Student: The target is a TfoX N-terminal domain-containing protein from Gammaproteobacteria, and the binder is an 80-residue minibinder.

Target sequence: MSQQLEGNLFSSVCNLTDAFSGIERRKFLGQPSLAANGNLFVLVTREGRIALHLKELDIDDRLNVPKASCLWKAGGHLMINWILVPEEFHTQEENLTDWLKLGYDYACARSLAGGGNSAAAT

Starting design: SKEEVEKVIEEIKNKIEKDKEFKKFLEEKGYNLMYFLKDLFAKAVLVDLSDEEIQDLIDDFNQIYMDYYEKYLEELAKQQ

How does this design sit on the target?

Tutor: Every structure and binding effect here is computed rather than measured. On binder helix 4, D60 forms a salt bridge with target R26 and a hydrogen bond to the backbone of L29, I64 rests on target F28 and L29, and Y68 hydrogen-bonds to the backbone of target L78. Binder E70 pairs with target R110. Binder K71 and K78 pair with target E56, which also has the binder's acidic E74 and E75 nearby.

On helix 3, F36 lies against target A74, H77 and M79, and L40 against target L29. The binder's loop residue Y31 meets target I80. This design is our first baseline.

Student: Suppose I say D67Y+Y69K would impair recognition of the target. True?

Tutor: Not true; predicted recognition improves greatly. Binder D67 only grazes target I80, whereas Y67 packs against target H53, M79 and W82 and hydrogen-bonds to W82. An aromatic ring with a polar tip plausibly suits this largely nonpolar patch better than a short acid. Position 69 has no stable contact before or after, so Y67 is the likelier cause, though the mutations come together. Both enter the baseline.

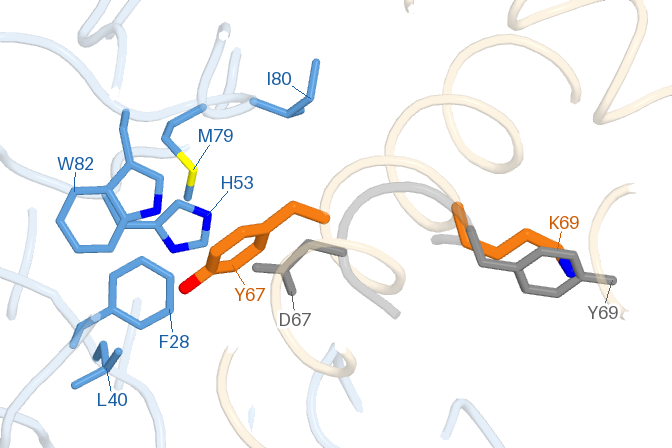
D67Y+Y69K is shown with old side chains in gray, new ones in orange, and target residues, including H53, M79 and W82, in blue. Each close-up shows one of several predicted models, with close polar atoms joined by dashes; a bond that most other predictions lack is treated as absent in the text.

Student: What does D19N+V47K do to binding?

Tutor: It strengthens predicted binding, and both mutations are kept. Neither binder position, 19 in a loop or 47 on helix 3, steadily touches the target before or after, so the contacts do not explain the gain.

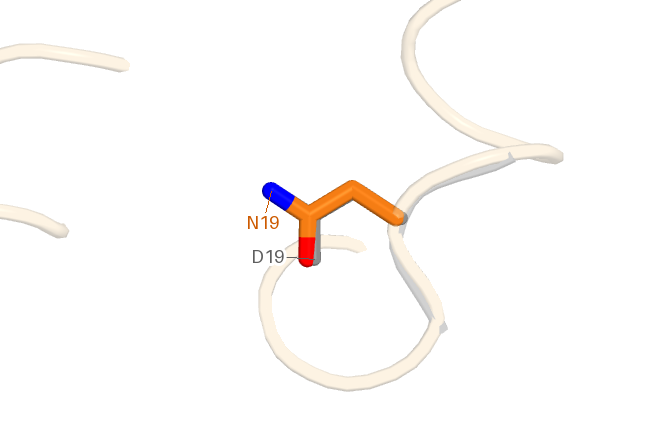
D19N is shown, with no target residue close enough to draw.

Student: How should the N32D candidate rank against the baseline?

Tutor: Level with it in predicted binding. This binder loop position engages the target as neither amide nor acid. The baseline keeps N32.

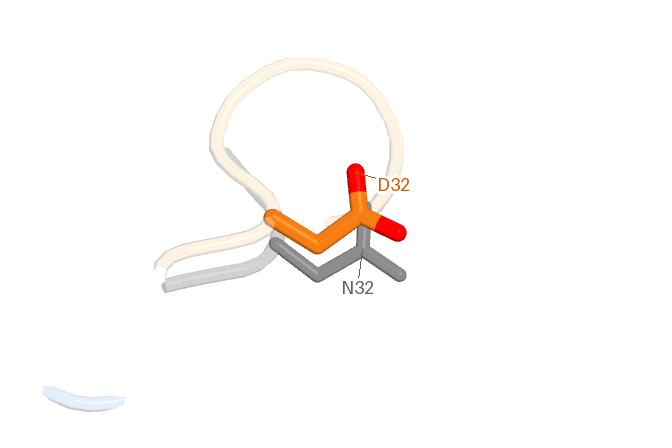
N32D appears without any nearby target residue.

Student: In the model, does E74Y tighten or loosen the complex?

Tutor: It tightens the modelled complex. On helix 4, E74 holds a negative charge near target E56, while tyrosine is neutral and packs against that glutamate. Binder Y67 also gains contact with target F28, although binder K78 loses its salt bridge to E56. Less repulsion and more packing probably outweigh that loss. Y74 joins the baseline.

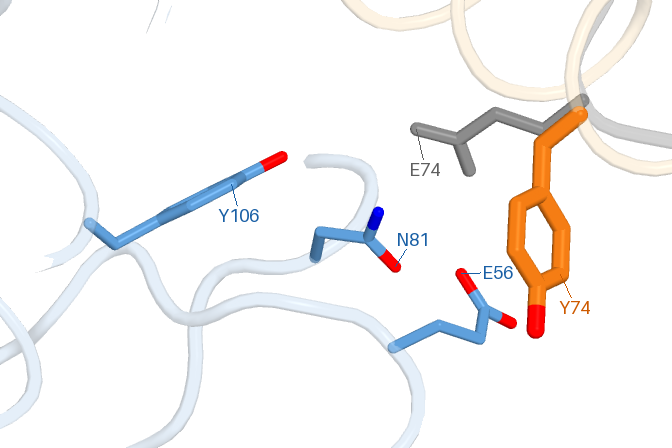
E74Y is shown with target E56, N81 and Y106.

Student: I9L+Q63F would impair recognition. True?

Tutor: True, predicted recognition suffers badly, and the pair is dropped. Position 9 on helix 1 has no stable target contact. On helix 4, F63 keeps glutamine's contact with target F28 and adds target L40. However, binder I64 loses target L29, and binder Y67 loses its hydrogen bond to target W82. The extra ring may unsettle its neighbours.

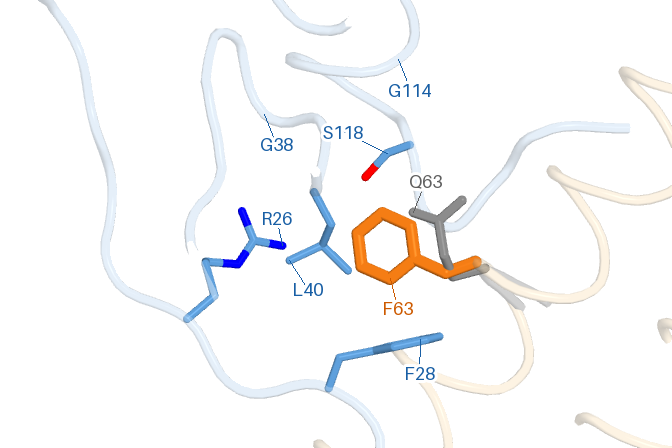
Q63F is shown with target residues including R26, F28 and L40.

Student: What does K15I+Y31H+K71R do to binding?

Tutor: It weakens predicted binding, so the baseline stands. Binder Y31 touches target L78 and I80, but the smaller histidine reaches only I80. On helix 4, R71 trades lysine's salt bridge with target E56 for one with the target's D60, and hydrogen-bonds to target N81. The hydrogen bond from binder Y67 to target W82 also goes. Position 15 makes no lasting contact, and no single mutation can be blamed.

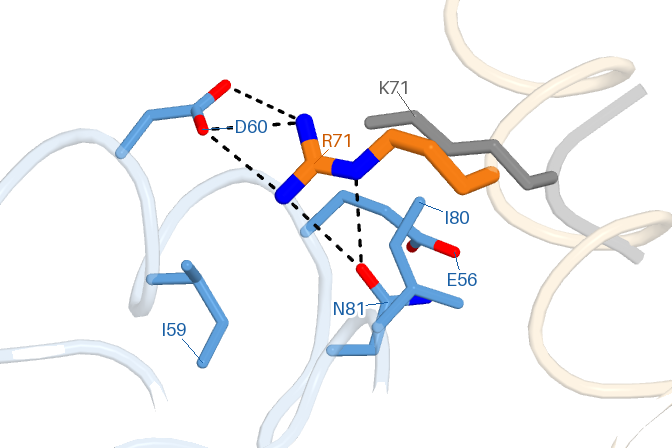
K71R is shown with target residues including E56, D60 and N81.

Student: How does N32D rank against the baseline now that it carries Y74?

Tutor: Level again in the prediction, and it is not adopted. Binder residue 32 still has no steady partner. Binder Y67 loses contact with target F28, apparently at little cost.

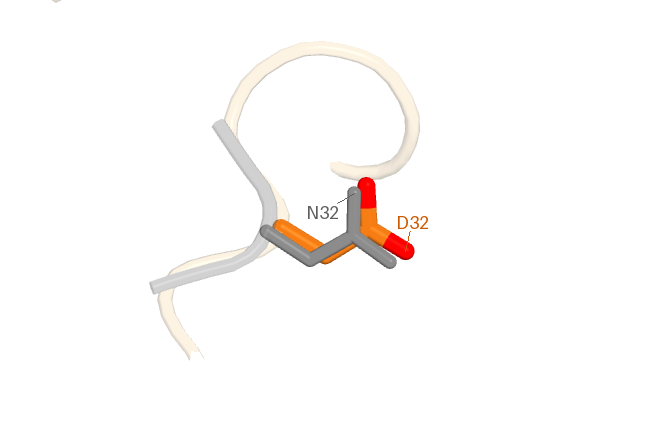
N32D is shown in its loop, with no target residue in range.

Student: Does D39P+E70D tighten or loosen the modelled complex?

Tutor: It loosens the modelled complex greatly. On helix 3, D39 hydrogen-bonds to target H77. Proline loses that bond and may distort the helix, and binder Y35 also leaves H77. On helix 4, D70 keeps glutamate's charge but loses the salt bridge to target R110, probably because it is one carbon shorter. Either loss could matter, and neither mutation is kept.

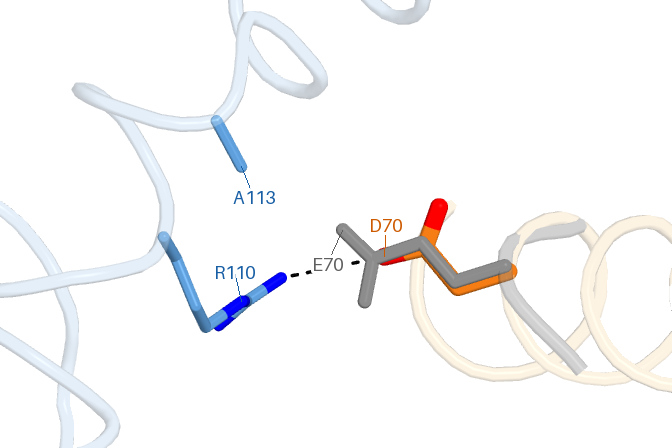
E70D is shown with target R110 and A113.

Student: S50N would impair recognition. Is that so?

Tutor: No; predicted recognition stays steady. One small polar residue replaces another in a binder loop, and neither holds on to the target. S50 stays.

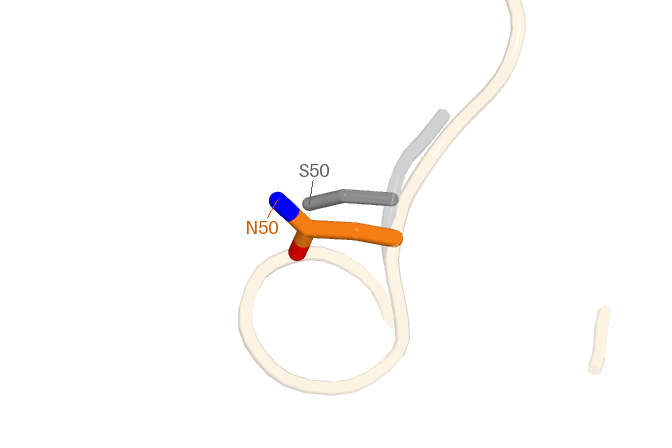
S50N is shown, with no target residue near enough to include.

Student: What does Y35F+Y67H+K69M do to binding?

Tutor: It sharply weakens predicted binding, and the candidate is set aside. Binder F35 still rests on target H77, and M69 gives up only a glancing contact with target T122. Binder H67 keeps target H53 and W82, hydrogen bond included, but loses F28 and M79. The binder shifts, and its I64 leaves target L29. This suggests that the hydrogen bond cannot stand in for the larger ring's packing, though the other mutations may contribute.

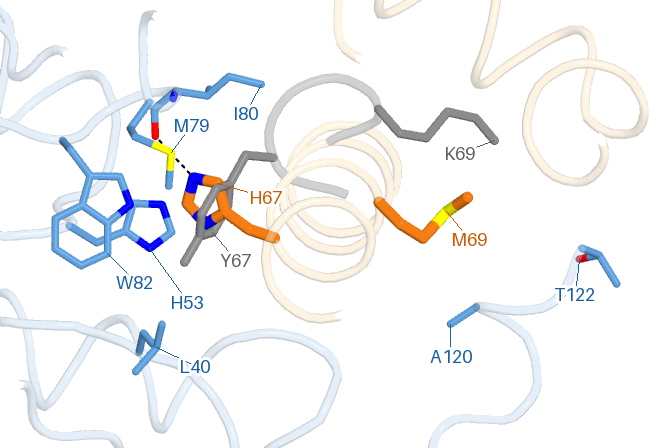
Y67H+K69M is shown with target residues including H53, W82 and T122.

Student: Where should Y67F alone rank?

Tutor: Below the baseline in predicted binding. Phenylalanine preserves the packing against target F28, H53, M79 and W82, but lacks the hydroxyl that hydrogen-bonds to W82. Since that is the only chemical change, the bond appears to add something beyond the ring. Y67 stays.

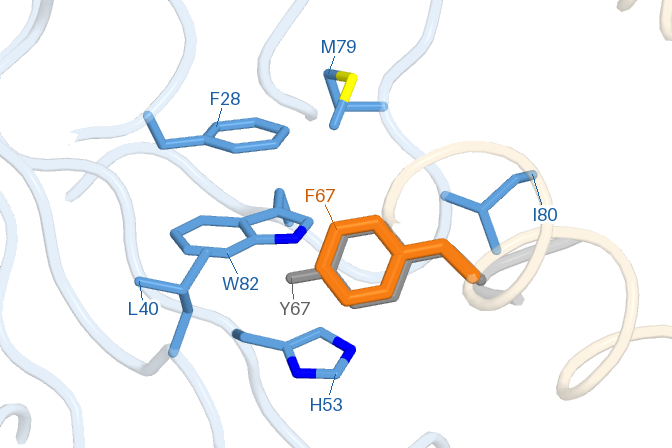
Y67F is shown with target residues including F28, H53, M79 and W82.

Student: In the model, does D39N+Y67M tighten or loosen the complex?

Tutor: The modelled complex becomes much looser, so neither is retained. Binder N39 merely brushes target H77, losing aspartate's hydrogen bond. Binder M67 touches target M79 and I80 but gives up F28, H53 and W82, and the binder shifts position. A flexible chain seems a poor substitute for a ring among these aromatic residues, though the weakened H77 contact may share the blame.

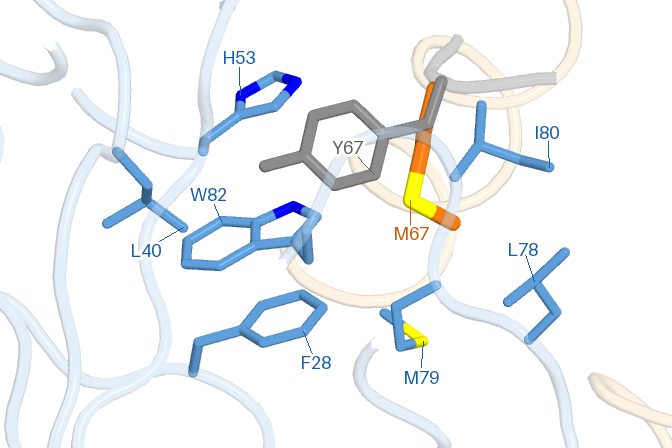
Y67M is shown with target residues including M79, I80 and W82.

Student: L46E+I58A+M66Q would impair recognition. True?

Tutor: Not true; recognition is predicted to improve, and all three enter the baseline. Position 46 on helix 3 and position 58 on helix 4 have no stable target contact in either form. Binder M66 skims target A113 and S118, while Q66 skims A113 and A121. Such faint contacts leave the gain unexplained.

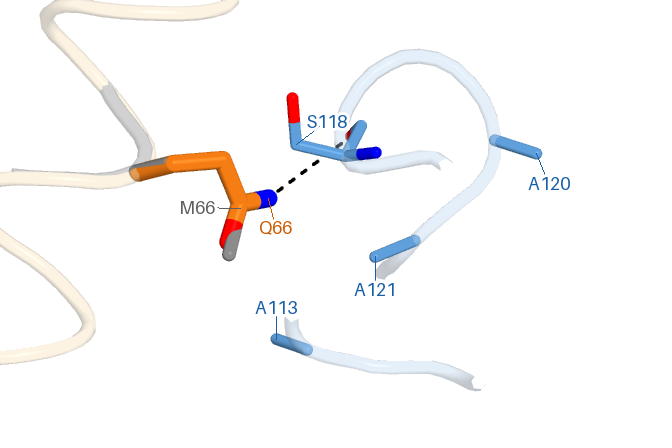
M66Q is shown with target A113, S118, A120 and A121.

Student: What does Y31I+Y67I+K69L do to binding?

Tutor: It greatly weakens predicted binding, and the baseline is unchanged. Binder I31 loses target L78 and hardly reaches I80. Binder I67 retains target H53 and I80 but loses F28, M79 and W82. Binder L69 cannot make the hydrogen bond that K69 now offers the backbone of target T122. Hydrophobic character alone seems insufficient without the reach and polar groups of the replaced residues.

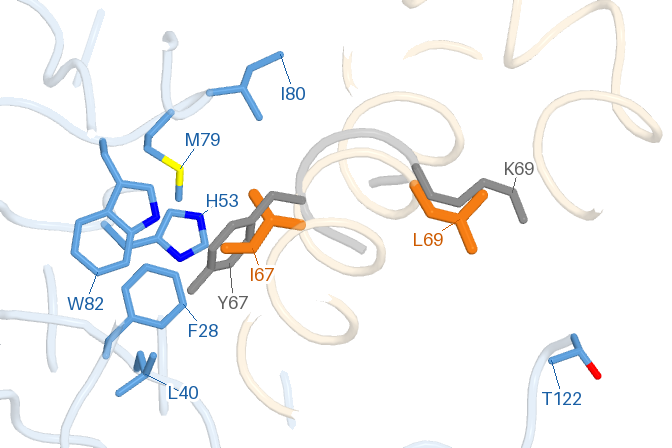
Y67I+K69L is shown with target residues including H53, I80 and T122.

Student: How should F36W rank against the baseline?

Tutor: Below it in predicted binding, so F36 stays. On helix 3, phenylalanine lies against target H77 and M79, whereas tryptophan meets H77 and L78. Binder Y31 then loses target L78, and binder L40 loses target L29. The larger ring probably displaces neighbouring contacts.

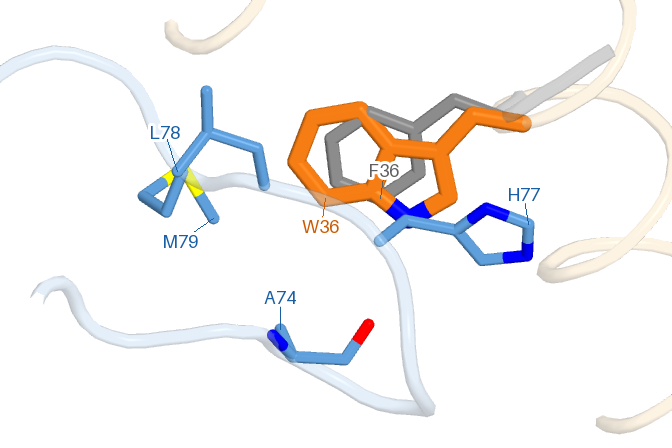
F36W is shown with target A74, H77, L78 and M79.

Student: Does I64Y+Y74E tighten or loosen the modelled complex?

Tutor: It is predicted to loosen it severely, and it is discarded. The binder cannot be placed reliably, so the new contacts are unknown. In the baseline, binder I64 fits against target F28, L29 and M79, where tyrosine may be too bulky. Y74E also undoes an earlier gain beside target E56. How the loss divides between them is unclear.

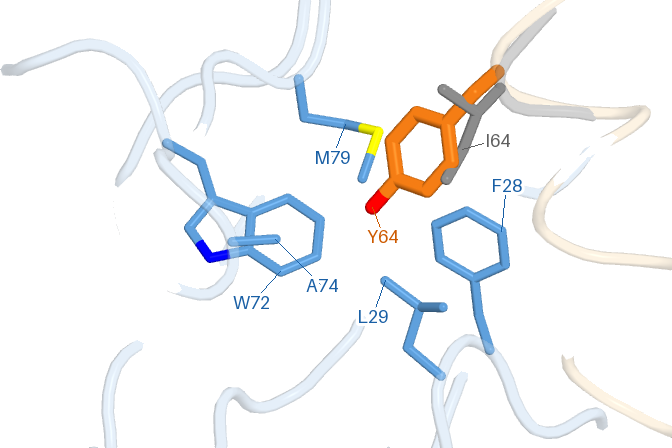
I64Y, laid onto the earlier design's pose, is shown with target residues including F28, L29 and M79.

Student: Q63Y+Y65F would impair recognition. True?

Tutor: True, predicted recognition is impaired, and neither is kept. Binder Y63 packs against target F28 and L40 and hydrogen-bonds to target R26 and the backbone of G38. Binder F65 loses just a faint touch on target T122. Yet binder Y67 loses its hydrogen bond to target W82, as in the candidate containing Q63F. A ring at 63 may cost more than its new contacts return, although neither ring is tested alone.

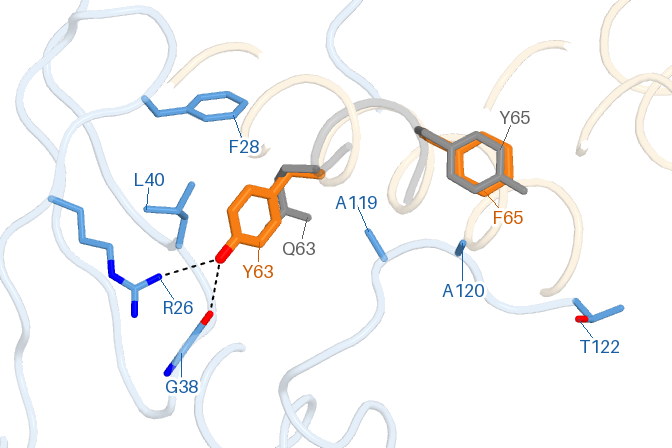
Q63Y+Y65F is shown with target residues including R26, F28, G38 and T122.

Student: What does Q66R do to binding?

Tutor: Nothing notable; predicted binding holds steady. Where binder Q66 only skims the target, the longer arginine packs against target G114, A120 and A121. Binder K69 and L73 also gain contacts around target A119. This end of the target may be too flexible to reward them. Q66 stays.

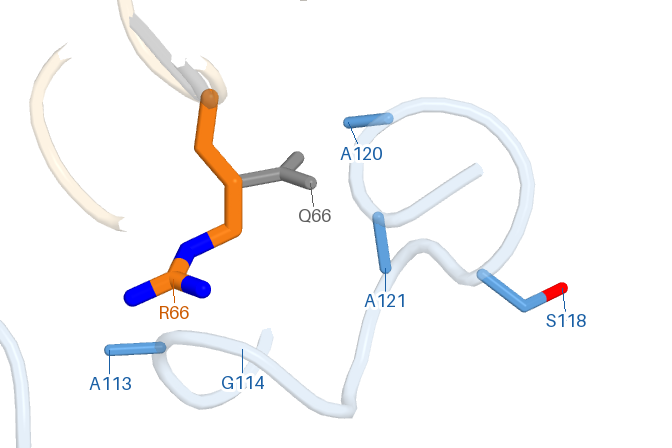
Q66R is shown with target residues including G114, A120 and A121.

Student: Which design comes out best overall?

Tutor: The one carrying D19N+L46E+V47K+I58A+M66Q+D67Y+Y69K+E74Y. Its predicted binding is far better than the starting design's, and its interface is modelled with confidence.

Final design: SKEEVEKVIEEIKNKIEKNKEFKKFLEEKGYNLMYFLKDLFAKAVEKDLSDEEIQDLADDFNQIYQYYKEKYLYELAKQQ

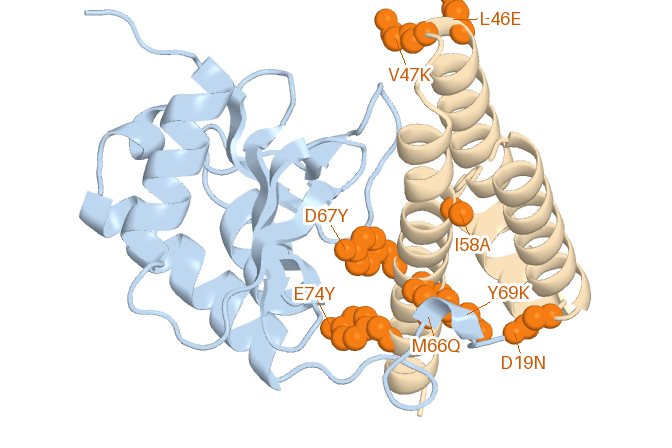
The whole final complex is shown with the target in pale blue, the binder in pale orange, and side chains that differ from the start as orange spheres.

Student: So what does this target want from a binder?

Tutor: The predictions favor tyrosine at binder position 67, with its ring against target F28, H53, M79, I80 and W82 and its hydroxyl bonded to W82. Around it, they favor moderate bulk: binder I64 against target F28, L29 and M79, glutamine at 63, and phenylalanine over tryptophan at 36. Binder Y31 and Y68 cover target L78 and I80.

On the polar side, the favored design keeps binder D39 bonded to target H77, binder D60 bonded to the backbone of target L29, and binder E70 long enough to reach target R110. Beside target E56, the predictions favor lysine at binder 71 and a neutral tyrosine at 74.

They argue against replacing binder Y67, enlarging F36 or returning glutamate to 74. Rings at 63 or 64, proline at 39 and a shorter acid at 70 also look unfavorable, though that evidence comes from combined mutations. Extra contacts with the target's tail bring no clear predicted gain, and added bulk is best avoided wherever it disturbs the packing and hydrogen bond around binder Y67.